# Substitutions in a minibinder for a COQ9 C-terminal domain-containing protein

The target is a COQ9 C-terminal domain-containing protein from Rhodospirillales.

Target sequence: MSVAATDGQPPEIVESLFPSGVPGAMEAWCDLADREMAEAADLSGLRTPQRVRTLIATRLRLARPDKEAVRLALARQALPWNARLAARTLARTVSAIWEAAGDRSDDLSWYTRRATLAGLYGSVLAYWMGDPSEDDAATLAFLDRQLARLARMQKPGKVA

Starting binder sequence: NDEAIIFLAVLRKSKRRLRRKEDDDDDDDVDDYRREFNRYYAIARDFFEAKGDPEALAEAERIRA

All structures and outcomes here are computational predictions, not experimental measurements.

## Trial 1

In the presence of R16V/R17F/Y33H, predicted binding appears unaffected. On the binder's first helix, V16 gives up a salt bridge to target D66, while F17 trades one to target E39 for packing and removes a positive charge beside target R35. On the second helix, H33 loses the tyrosine's hydrogen bond to target E39. Binder K21 now pairs with that glutamate, so gains and losses may cancel. The starting design remains the running best.

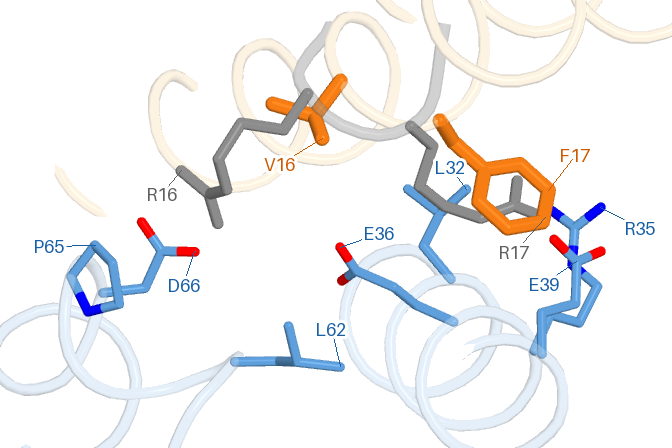
R17F and R16V near target R35, E36, E39 and D66, with old side chains gray, new ones orange and target residues blue. The close-ups each come from a single predicted structure, whose polar contacts are dashed; the text counts only contacts that most of the models share.

## Trial 2

Following R16L/E36D/F47V, predicted binding is reduced. Binder L16 cannot form the salt bridge to target D66. On the second helix, the shorter D36 loses the bridge to target R35, and V47 loses a faint contact with target G21. Since the previous trial tolerates losing R16, the second-helix changes may contribute, though none is isolated. The set is dropped.

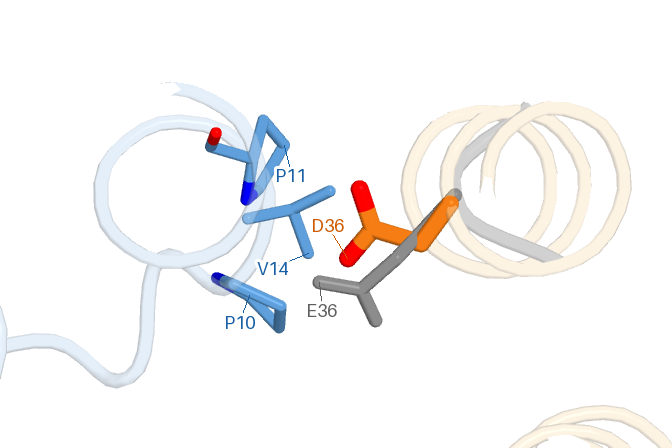
E36D, with the old binder laid onto the new pose and target P10, P11 and V14 drawn.

## Trial 3

If the binder undergoes D29K/Y40H/I43N, its complex with the target is predicted to form more readily. All three sit on the second helix. H40 only grazes target A28 and L32, where the tyrosine rested, and binder positions 29 and 43 make no lasting contact before or after. Binder F47 does settle against target G21, but the contacts do not really explain the gain. This becomes the running best.

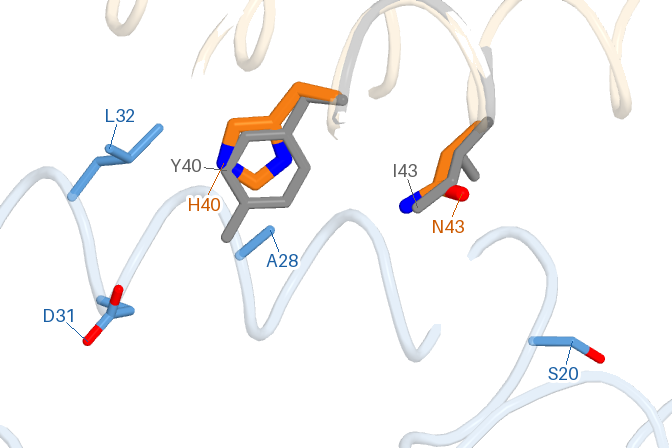
Y40H and I43N, shown with target S20, A28, D31 and L32.

## Trial 4

In the presence of R17I/V30A/D31R, modelled binding appears enhanced. Binder I17 keeps the arginine's packing against target L32 and E36 without holding a positive charge near target R35. The salt bridge to target E39 passes to binder K21. Binder positions 30 and 31 have no stable contact, so I17 is the plausible contributor, although it is not tested alone. All three substitutions join the running best.

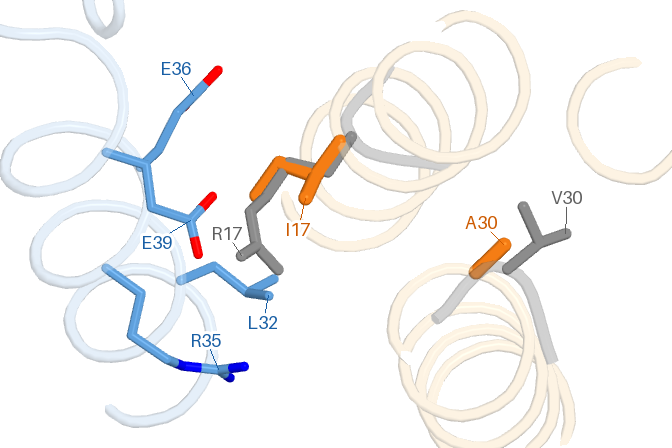
R17I and V30A, shown with target L32, R35, E36 and E39.

## Trial 5

Following E3D/L18Y/D25G, computed binding is essentially unaltered. Near the start of the first helix, binder D3 still lies against target V22 and adds a salt bridge to target R76. Binder position 18 and loop position 25 stay out of the interface. The new bridge may be worth little because water competes for both charges. The running best stands.

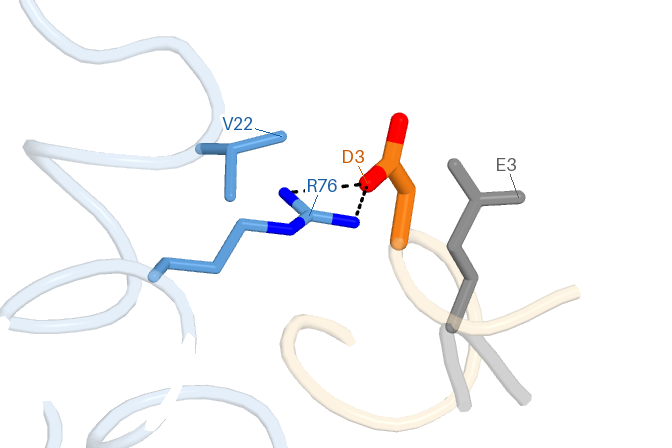
E3D beside target V22 and R76.

## Trial 6

If the binder undergoes N1S/E3D/I5T, the complex is expected to form about as readily. Binder D3 again pairs with target R76, and the terminal residue stays free of the target. T5 covers target E68, A69 and L72 as the isoleucine did, suggesting that this partly charged patch accepts a smaller, more polar side chain. Nothing is carried forward.

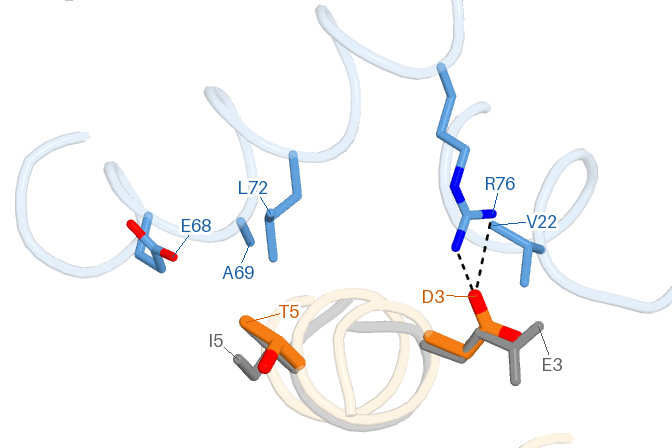
I5T and E3D with target V22, E68, A69, L72 and R76.

## Trial 7

In the presence of A9M/R16M/E36Q, predicted binding appears sharply diminished. Binder A9 sits against target D66, and methionine extends from there to target W29 and A69. Meanwhile binder I5 loses target E68 and binder K13 loses target A33, as though the added bulk displaces the helix. The neutral M16 and Q36 also forfeit salt bridges to target D66 and R35. Crowding and lost charge pairing could both contribute, and the variant is discarded.

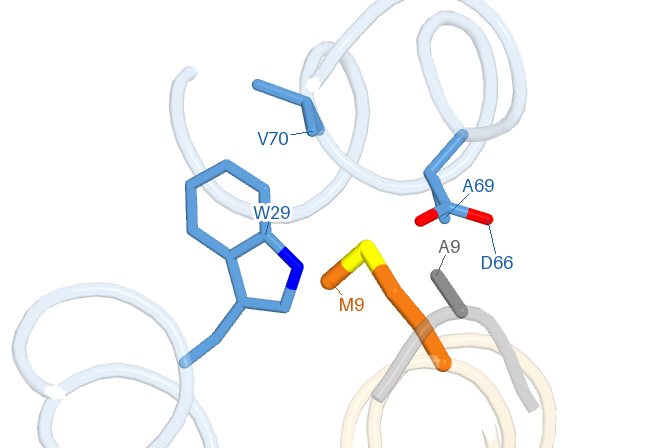
A9M among target W29, D66, A69 and V70.

## Trial 8

Following A9E/R16H/Y33T, modelled binding is greatly reduced. Binder E9 puts a carboxylate beside target D66 just as H16 gives up the salt bridge to it, probably an unfavorable exchange. T33 loses light contacts with target R35 and E39, and the first helix sheds packing at target E68, L72 and A33. A new bridge from binder R20 to target E39 apparently cannot compensate. The running best is unchanged.

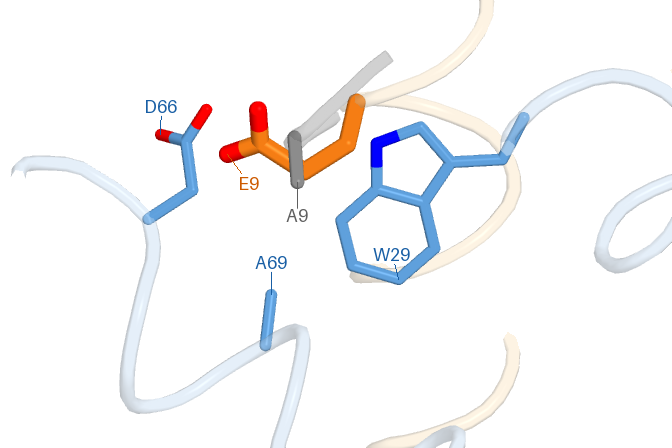
A9E beside target W29, D66 and A69.

## Trial 9

If the binder undergoes E3D/I5T/K51R, the complex is predicted to form about as readily. Binder D3 pairs with target R76, while T5 keeps target A69 and L72 but this time loses E68. Binder position 51 engages nothing on the target as either lysine or arginine. Losing the E68 contact thus need not be costly. The set is not kept.

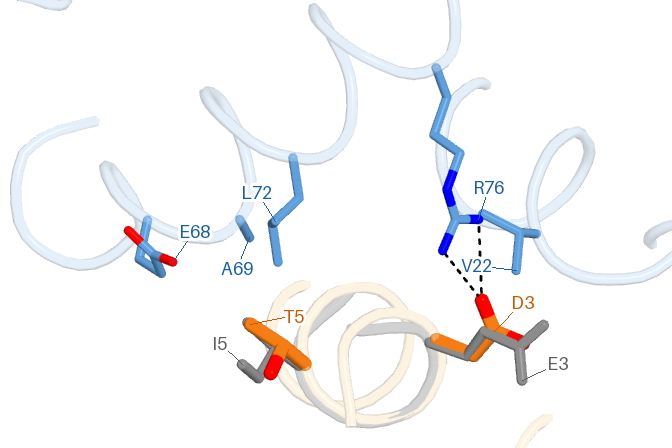
I5T and E3D alongside target V22, E68, A69, L72 and R76.

## Trial 10

In the presence of E3D/I5T/Y41F, computed binding appears unaffected. Binder D3 and T5 repeat the contacts of the previous trial, and F41 removes a hydroxyl from a second-helix position outside the interface. With different companions giving the same result, E3D/I5T looks neutral as a pair. The running best stays.

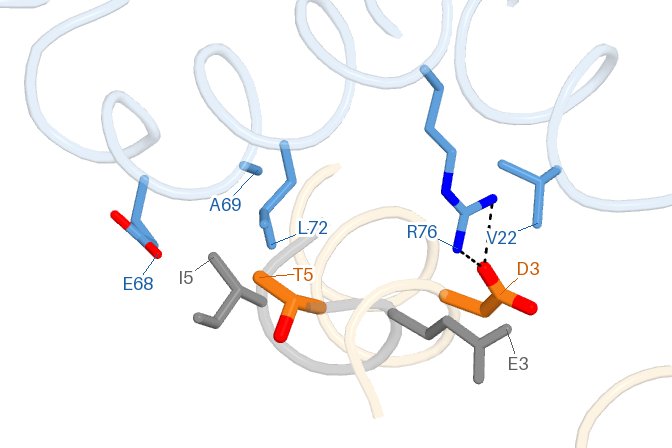
Target V22, E68, A69, L72 and R76 around the binder's I5T and E3D.

## Trial 11

Following A9I/K29D/E36V, predicted binding is reduced. In the running best, binder K29 now forms a salt bridge to target E39. Aspartate removes it, and V36 removes the bridge to target R35. Binder I9 reaches target W29 and the pose shifts, with binder I5 leaving target E68, A69 and L72. New contacts, including binder I6 with target W29 and binder R20 with target E39, seem insufficient to offset these losses. The substitutions are dropped.

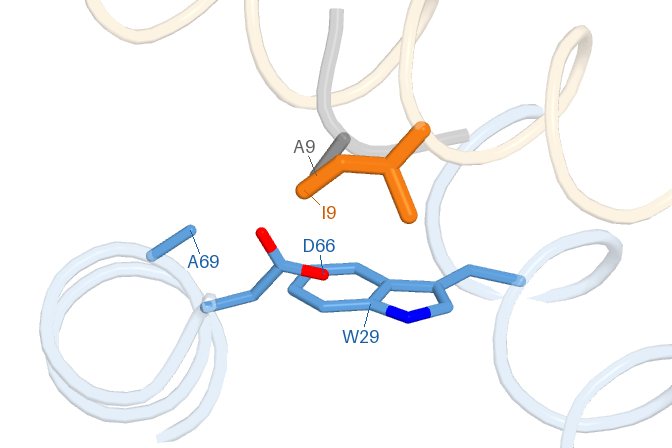
A9I near target W29, D66 and A69.

## Trial 12

If the binder undergoes D2E/S14A/N43I, the complex is expected to form about as readily. Binder E2 rests on target L72 as the aspartate did, and A14 brushes target L32 like the serine. Restoring I43 adds no contact, and its tolerance hints that I43N is not essential to the gain in trial 3. The running best is retained.

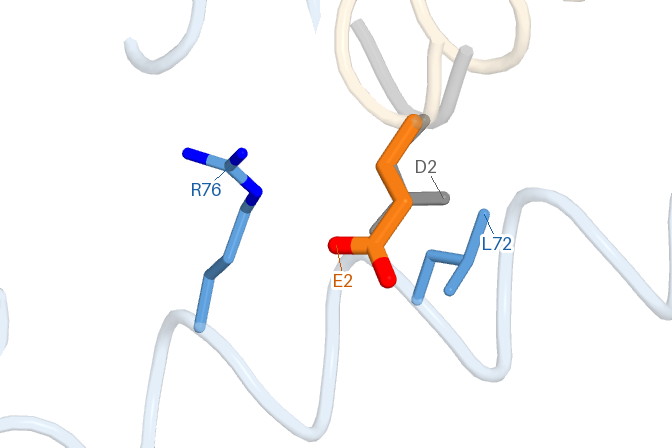
D2E with target L72 and R76.

## Trial 13

In the presence of F7Y/A9R/K13S, modelled binding appears severely diminished. Binder K13 normally lies along target W29, L32 and A33, pairing with target E36 and hydrogen-bonding to the backbone of target L62. The short serine manages only contact with L32 and a hydrogen bond to W29. Binder Y7 gains a hydrogen bond to the backbone of target G21 and binder R9 a salt bridge to target D66, but binder I6 comes off target L72 and A73. The new polar contacts probably cannot repay the loss of the lysine and the packing. None is kept.

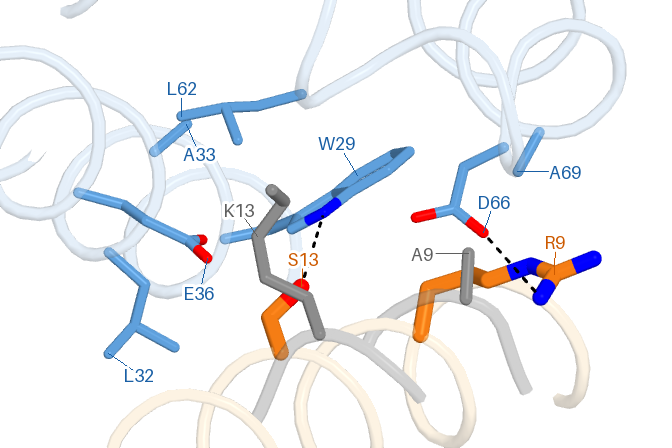
K13S and A9R among target W29, L32, E36, L62 and D66.

## Trial 14

Following E3D/F7M/A9G, computed binding is essentially unaltered. Binder M7 covers target G21, V22 and A25 as phenylalanine did, so an aromatic ring seems unnecessary. G9 only skims target W29, D66 and A69, binder I6 loses target A25, and D3 again finds target R76. Shrinking position 9 looks tolerable in this combination, but the running best stands.

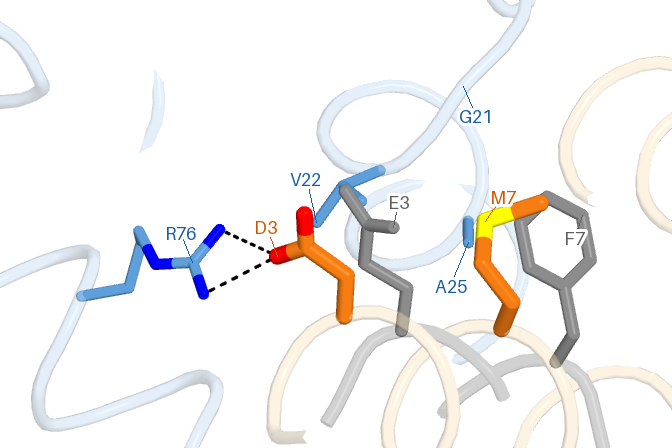
F7M and E3D beside target G21, V22, A25 and R76.

## Trial 15

If the binder undergoes A9I/K13N/Y33E, the complex is predicted to form about as readily. Binder I9 again meets target W29 while I5 leaves its patch, and N13 retains only glancing contacts. In exchange, binder E33 and R12 form salt bridges to target R35 and D66, and binder I6 and S14 meet target W29 and L32, respectively. These may compensate, so neither A9 nor K13 is strictly required. The variant is not adopted.

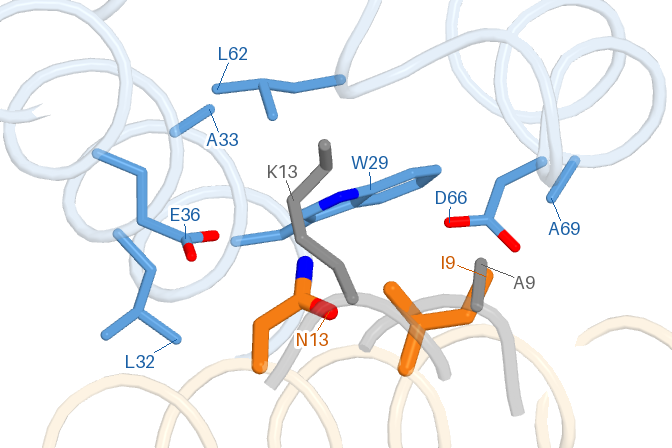
K13N and A9I with target W29, L32, E36, L62 and D66.

## Trial 16

In the presence of A9V/I17T/R20M, predicted binding appears diminished. The smaller, polar T17 loses target L32 and E36, and the uncharged M20 loses its salt bridge to that same glutamate. Binder V9 and I6 reach target W29, but I6 leaves target L72 and A73, and I5 leaves target E68. Weakening at both ends of the first helix is a plausible cause, and the set is dropped.

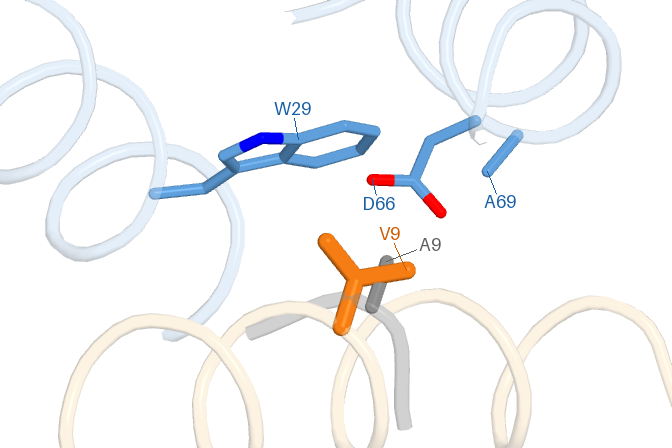
A9V near target W29, D66 and A69.

## What this target wants from a binder

The overall best comes from trial 4. It carries R17I/D29K/V30A/D31R/Y40H/I43N and is predicted to bind far better than the start, with a confidently modelled interface.

Final binder sequence: NDEAIIFLAVLRKSKRILRRKEDDDDDDKARDYRREFNRHYANARDFFEAKGDPEALAEAERIRA

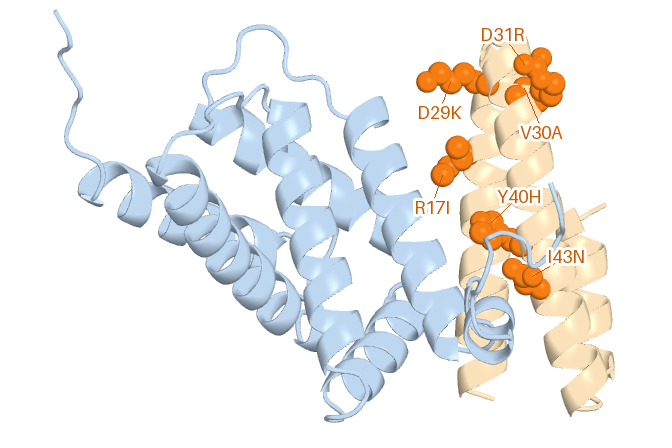
The whole final complex, with the target pale blue, the binder pale orange and side chains that differ from the start as orange spheres.

The predictions favor a first helix that lays nonpolar side chains at positions 5, 6, 7 and 10 across target V22, A25, W29, A69 and L72. Threonine is tolerated at 5 and methionine at 7, while I6 and V10 are never varied. Further along, they favor a long lysine at 13, spanning target W29 to E36, and isoleucine at 17 against target L32.

Around this core, the favored design matches charges. Binder R16 pairs with target D66, binder R20 with target E36, binder K21 and K29 with target E39, and binder E36 with target R35. An extra bridge to target R76 brings no evident gain.

The predictions mostly disfavor anything larger than alanine at binder position 9. Every such variant loses packing near the start of the helix, and only one, with new salt bridges elsewhere, holds level. Every variant replacing binder E36 also fares worse, as do most replacing R16. Because the substitutions always come in groups, these preferences for individual positions remain inferences.